Interviewer: The target is the ribosomal processing cysteine protease Prp: MIKIKYHYTDDFRRKGFTIKGHADFAPIGQDIVCSAVTSNAIGVINSLDRLAKVKFDSVIGQEGFIECLVHEESLNEKTDLLLEHFELTMKSIQKDYRNNIKILKK

The starting antibody Fv, numbered sequentially along each chain, is: VH: EVKLLESGGGLVQPGGSLKLSCAASGFDFDLYPMNWVRQAPGKGLEWIGEIDNDGEEINYTPSLKDKFIISRDNAKNTLYLQMIKVRSEDTALYYCVRLDDIDNQFDSWGQGTLVTVSA VL: QAVVTQESALTTSPGETVTLTCRSSTGAIKRPQSVNWVQEKPDHLFTGLIGGTDIRVPGVPARFSGSLIGDKAALTITGAQTEDEAIYFCALSGSGTWVFGGGTKLTVL

Predicted structure:
Amino acid sequence: MIKIKYHYTDDFRRKGFTIKGHADFAPIGQDIVCSAVTSNAIGVINSLDRLAKVKFDSVIGQEGFIECLVHEESLNEKTDLLLEHFELTMKSIQKDYRNNIKILKK
Amino acid sequence: EVKLLESGGGLVQPGGSLKLSCAASGFDFDLYPMNWVRQAPGKGLEWIGEIDNDGEEINYTPSLKDKFIISRDNAKNTLYLQMIKVRSEDTALYYCVRLDDIDNQFDSWGQGTLVTVSA
Amino acid sequence: QAVVTQESALTTSPGETVTLTCRSSTGAIKRPQSVNWVQEKPDHLFTGLIGGTDIRVPGVPARFSGSLIGDKAALTITGAQTEDEAIYFCALSGSGTWVFGGGTKLTVL
Repeated sequence: MIKIKYHYTDDFRRKGFTIKGHADFAPIGQDIVCSAVTSNAIGVINSLDRLAKVKFDSVIGQEGFIECLVHEESLNEKTDLLLEHFELTMKSIQKDYRNNIKILKK
Repeated sequence: EVKLLESGGGLVQPGGSLKLSCAASGFDFDLYPMNWVRQAPGKGLEWIGEIDNDGEEINYTPSLKDKFIISRDNAKNTLYLQMIKVRSEDTALYYCVRLDDIDNQFDSWGQGTLVTVSA
Repeated sequence: QAVVTQESALTTSPGETVTLTCRSSTGAIKRPQSVNWVQEKPDHLFTGLIGGTDIRVPGVPARFSGSLIGDKAALTITGAQTEDEAIYFCALSGSGTWVFGGGTKLTVL
């Protein structure tokens, strides 16, 4: 199961996400759920870098670990849009693969 | 078809205990957070608490958390509400409610079970 | 803990558009806070209408819509019908908790 946590500022503005685990939908290298989640996460990270041009920290690790944290001073309408887009996309995937993705509340 | 059926209500004396059940069918019970909500006679709705899909996290209305224990048995597709040292103000219909936590919807409601607290 | 306030009663006519509101004592309702709308019909028949503030529960008629208007949450019924006569509750999310409003009695005459 892929576990996704969203990070917020104290005033509930979106600032990032953490992804870990495996979808367990198919073998490693053939898992379309893992592929969809990873591709969208990397797409958001690249867009923060090249399109929004904001300061952020990111880790793309082994074992499906991805973390992205925008610096609070860099938060703007572009980061709001990109991070909300990520959340909407993850919900859409989760509706089709409810057993494979969990959104953590805390 | 999603079905939620509460049971275990009845007459109980003040200071007594009662355990309510909710039998779930028509969906994968272990994928959904579940809730208890009550309605006292002639009153509005009061949220009691929620238990997440795997039972790891349970949240209560702060003023009620010493009065109720929510649990679930995913092997039996059953949600529970343990009522502790009941008082007359606990007289209500008690509803089992499913949360679709993807869209945050209270999308399925049981018919309720009546608890009457009387001396 | 927040107090959630709704109109006590509203009256409308068939075919009219009516808006019910839901206000939080803690301030403007805004994302990521989530709003639910629930309908109660006789005898204690509860139906989920809206969750996630603006997302209809599957099977709910399209005349029901949820939104945020100013500092409040709103349930709008576009083209009210006689069967829409009911009590409507909103619920507002908090840190892992929910608080219901007092309910609005909608009369359709």

Designer: Every structure and binding outcome here comes from computation, and none from measurement.

Interviewer: The first candidate is light-chain P32→G, in CDR-L1, where the proline rests against target F12. Would this swap be expected to mature affinity?

Designer: Yes, predicted affinity rises sharply, and this becomes the working design. Glycine only grazes target Y8, F12 and R14, but light-chain K30 and Q33 now settle against F12. Removing the rigid ring probably lets the loop fit more closely.

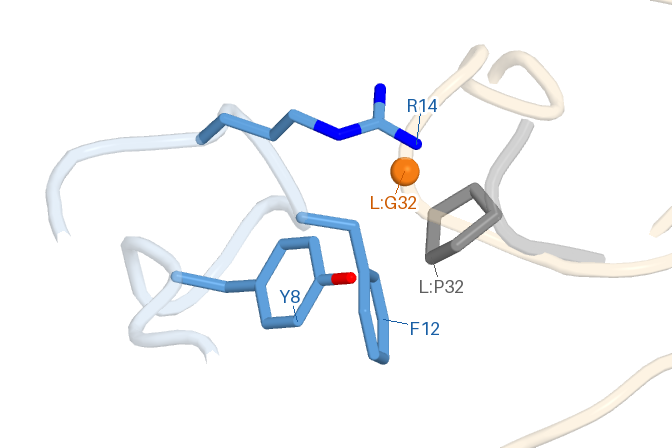
Light-chain P32→G beside target Y8, F12 and R14, with the old side chain gray, the new one orange and target residues blue. Here and below, any dashes link polar atoms that lie close in one sampled model; the text follows the consensus of the predictions, so the two can differ.

Interviewer: Heavy-chain D103, in CDR-H3, forms a salt bridge with target K95. Does D103→S leave binding unchanged?

Designer: No, predicted binding goes down, so aspartate stays. Serine finds no stable partner, and heavy-chain L31 leaves target N99. New contacts from heavy-chain E57 and light-chain K30 apparently cannot compensate. Losing an acid beside this lysine-rich helix may be the cost.

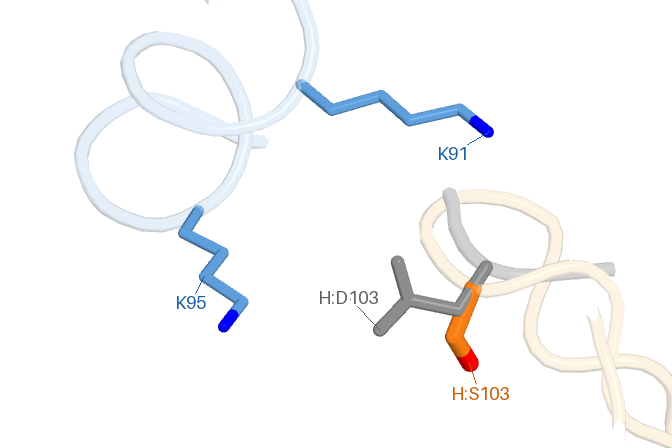
Heavy-chain D103→S with target K91 and K95.

Interviewer: Light-chain G94, in CDR-L3, just brushes target F12. Would G94→L outcompete the working design?

Designer: No, it is predicted to lose badly. The complex has no reliable modelled arrangement, so I cannot describe new contacts. Leucine may lack room, or the loop may need glycine's flexibility.

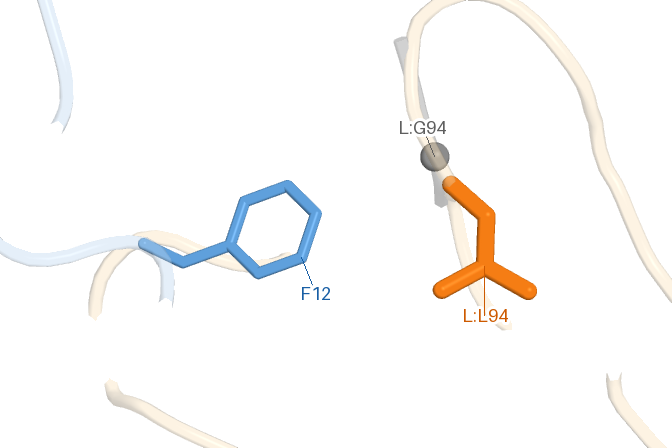
Light-chain G94→L with target F12.

Interviewer: In the working design, heavy-chain D52 of CDR-H2 makes a salt bridge to target K102. Should D52→G bind worse?

Designer: Yes, far worse by prediction. Glycine makes no lasting contact, and heavy-chain L31 loses target N99. The carboxylate facing K102 looks like an important anchor.

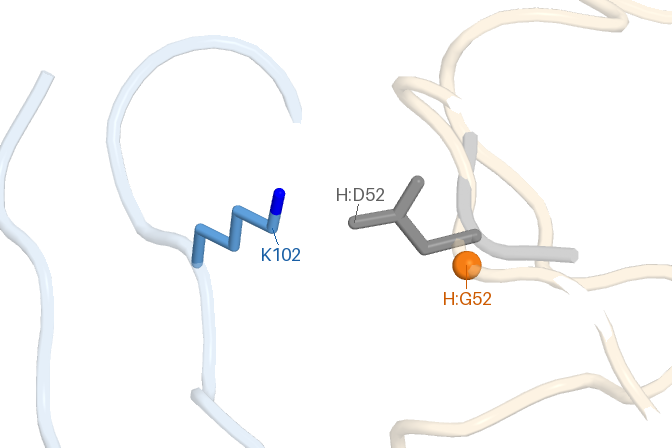
Heavy-chain D52→G with target K102.

Interviewer: Light-chain K30 lies against target F12. Would K30→R count as affinity-maturing?

Designer: No, computed affinity stays about flat, and we keep lysine. Arginine retains the F12 contact and forms a salt bridge with target D11, but also sits near the positive target R13. Attraction and repulsion may cancel.

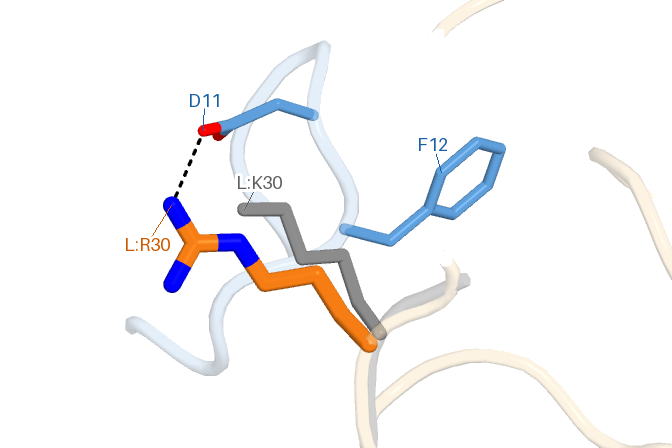
Light-chain K30→R with target D11 and F12.

Interviewer: Heavy-chain I102, in CDR-H3, nestles among target K91, Q94, K95 and R98. Is binding unchanged with I102→T?

Designer: No, modelled binding falls, so isoleucine stays. Threonine touches K91, Q94 and K95, and hydrogen-bonds to Q94, R98 and, through backbone, K91. Light-chain G32 also gains a backbone hydrogen bond to target K106. These contacts don't explain the drop, though polar groups can cost more to strip of water than their new bonds repay.

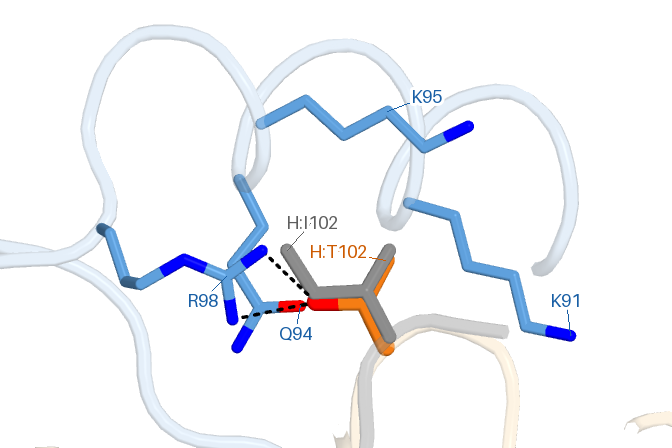
Heavy-chain I102→T with target K91, Q94, K95 and R98.

Interviewer: Back at light-chain G32, which skims target Y8, F12 and R14, would G32→R outcompete the working design?

Designer: No, the prediction puts it far behind. Arginine reaches F12, but light-chain K30 and Q33 lose that residue, and light-chain R31 loses its salt bridge to target E84. A long side chain here seems to displace its neighbours.

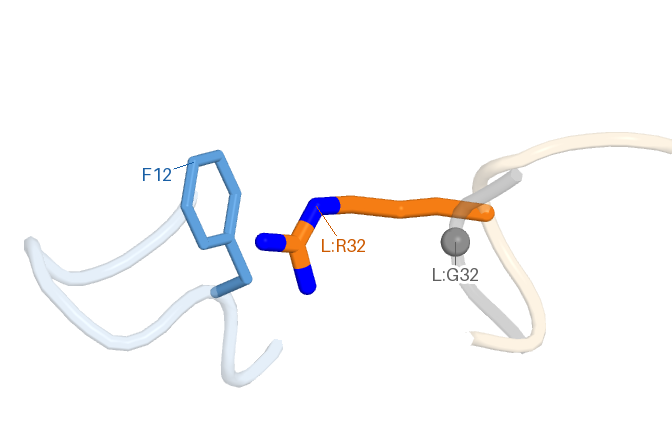
Light-chain G32→R with target F12, the old binder overlaid on the new pose.

Interviewer: Heavy-chain N53, in CDR-H2, hydrogen-bonds to target K102. Should we expect weaker binding from N53→Q?

Designer: No, it is predicted to bind better, and it becomes the working design. Glutamine lies against K102 without that hydrogen bond. Heavy-chain E56 gains salt bridges to target K3 and K102, and heavy-chain E57 meets target L104, although heavy-chain D103 lets go of target K95. The benefit probably comes from the whole loop sitting better on the target's strands.

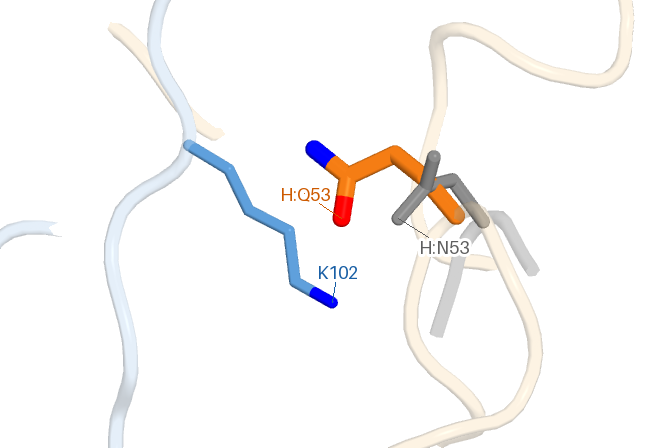
Heavy-chain N53→Q with target K102.

Interviewer: Heavy-chain D52→E lengthens the acid that pairs with target K102. Does that mature affinity?

Designer: No, it erodes predicted affinity. Glutamate still pairs with K102, and heavy-chain D103 regains target K95. However, heavy-chain E56 loses its bridges to target K3 and K102, and heavy-chain E57 leaves target L104. The extra methylene likely shifts the loop, so length matters along with charge.

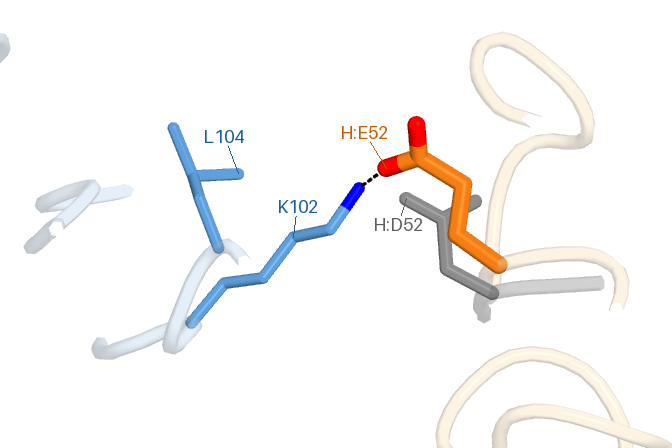
Heavy-chain D52→E with target K102 and L104.

Interviewer: Light-chain G32→L puts a hydrophobic side chain where glycine hardly meets target Y8, F12 and R14. Does binding stay the same?

Designer: No, computed binding drops steeply. Leucine presses against those residues, and heavy-chain D54 and D103 gain salt bridges to target K3 and K91, respectively. Yet light-chain R31 loses target E84, as it does with arginine at this position. Filling the space probably disturbs the loop.

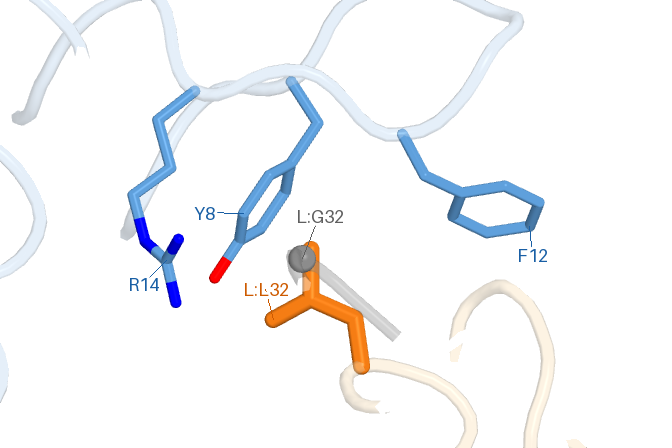
Light-chain G32→L with target Y8, F12 and R14.

Interviewer: Heavy-chain D52→Y replaces the acid paired to target K102 with an aromatic ring. Would it beat the working design?

Designer: No, it is expected to lose by a wide margin. Tyrosine lies against target L104 and K105 and hydrogen-bonds to the K105 backbone. Meanwhile, heavy-chain E56 loses its bridge to K102, and heavy-chain E57 loses L104 and its own bond to that backbone. Taken with glycine and glutamate, this suggests the site needs a short acid.

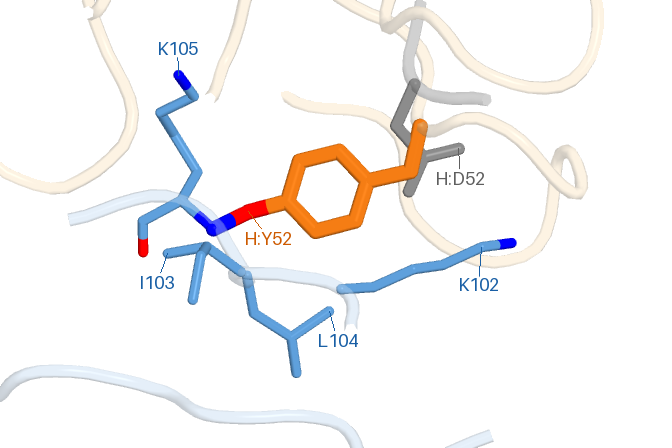
Heavy-chain D52→Y with target K102, I103, L104 and K105.

Interviewer: Heavy-chain D101, in CDR-H3, has a salt bridge with target R98. Should D101→Q bind worse than the working design?

Designer: No, predicted binding improves, and we carry this swap forward. Glutamine hydrogen-bonds to target Q94 and the backbone of target I103, and rests against I103. Heavy-chain E56 and E57 add contact with target K3 and K105, while heavy-chain Y32 leaves target R98 and heavy-chain I102 leaves target K91. Since heavy-chain D100 still pairs with R98, the neighbouring acid may be dispensable, and a longer amide can link helix and strand.

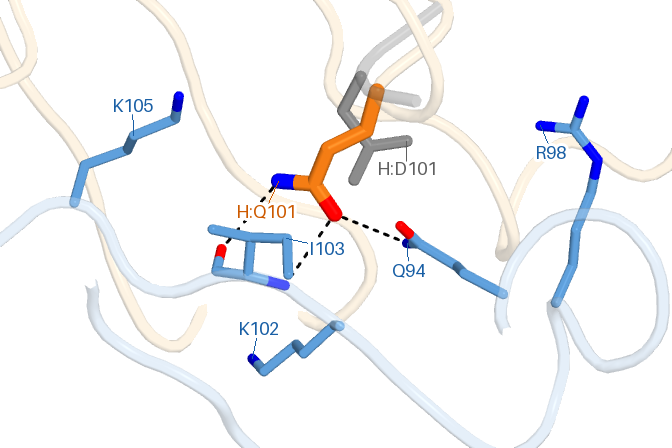
Heavy-chain D101→Q with target Q94, R98, K102, I103 and K105.

Interviewer: Light-chain R31, in CDR-L1, pairs with target E84. Would R31→N be an affinity-maturing swap?

Designer: No, modelled affinity is essentially level, so arginine stays. Asparagine hydrogen-bonds to E84 and target R14, including a backbone bond with R14. Those bonds plausibly substitute for the salt bridge.

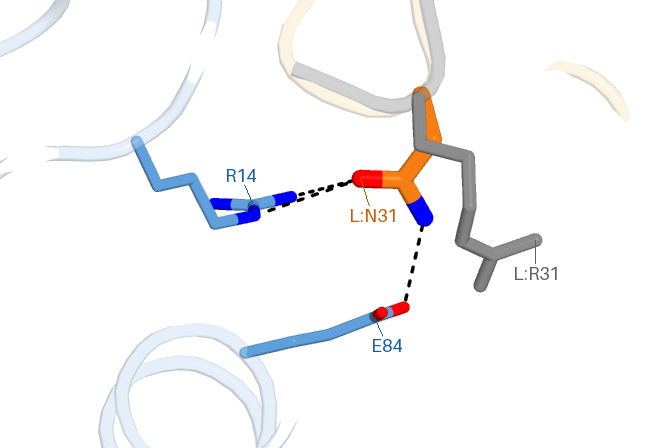
Light-chain R31→N with target R14 and E84.

Interviewer: What about light-chain G32→Y, given glycine's faint contact with target Y8, F12 and R14? Is binding unaffected?

Designer: No, predicted binding is much weaker, with no trustworthy placement of the antibody. Proline, arginine, leucine and tyrosine all trail glycine by far, suggesting a need for minimal bulk or a backbone shape that glycine adopts easily.

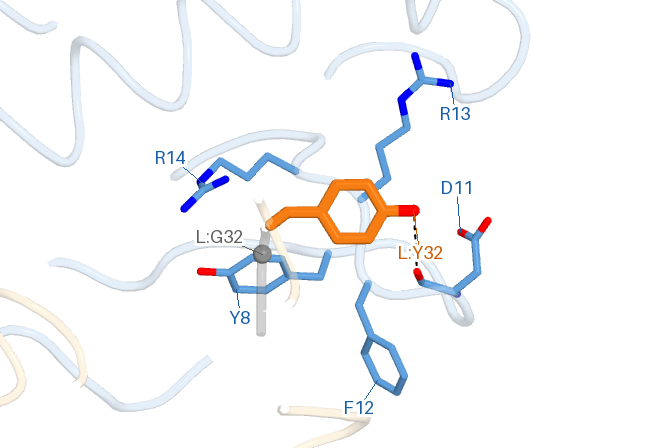
Light-chain G32→Y with target Y8, D11, F12, R13 and R14.

Interviewer: Heavy-chain I102 now sits against target Q94, K95 and R98. Would I102→S outcompete the working design?

Designer: Plausibly not, as the predictions have them evenly matched, and we keep isoleucine. Serine touches only K95, but heavy-chain D103 regains its bridge to K95 and light-chain R31 adds a backbone hydrogen bond with target R14, perhaps compensating. Threonine's loss comes in a design without the glutamine swaps, so the comparison is imperfect, and I cannot say this position requires a hydrophobic residue.

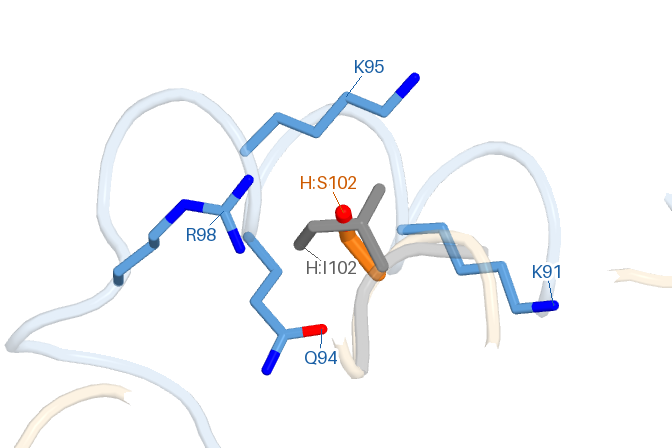
Heavy-chain I102→S with target K91, Q94, K95 and R98.

Interviewer: Which design comes out best overall?

Designer: The one combining light-chain P32→G with heavy-chain N53→Q/D101→Q. It has a confidently modelled interface and is predicted to bind far better than the start.

Its sequence is: VH: EVKLLESGGGLVQPGGSLKLSCAASGFDFDLYPMNWVRQAPGKGLEWIGEIDQDGEEINYTPSLKDKFIISRDNAKNTLYLQMIKVRSEDTALYYCVRLDQIDNQFDSWGQGTLVTVSA VL: QAVVTQESALTTSPGETVTLTCRSSTGAIKRGQSVNWVQEKPDHLFTGLIGGTDIRVPGVPARFSGSLIGDKAALTITGAQTEDEAIYFCALSGSGTWVFGGGTKLTVL

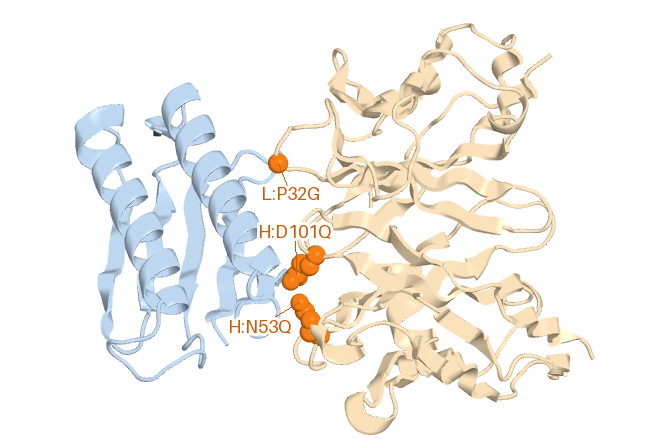
The whole final complex, with the target pale blue, the binder pale orange and side chains that differ from the start as orange spheres.

Interviewer: So what does this target want from a binder?

Designer: The predictions favor well-placed acids facing its basic surface. Target K102 is met by heavy-chain D52, D54 and E56, with E56 also reaching target K3. Position 52 does best as aspartate, and 53 prefers glutamine to asparagine. Heavy-chain E57, I58 and N59 follow the target's tail from L104 to K106.

At the helix, heavy-chain D100 holds target R98, while heavy-chain L31 covers R98 and N99. A neutral glutamine at heavy-chain 101 is favored for reaching target Q94 and I103. Heavy-chain 102 works as isoleucine or, in the final setting, serine, and aspartate is the safer choice at 103.

On the light chain, the predictions favor glycine at 32 and 94, with K30 and Q33 against target F12 and a polar partner for target E84 at 31. They argue against bulk at those glycines, against lengthening or removing the acid at heavy-chain 52, and against adding contacts at one position that cost its neighbours theirs.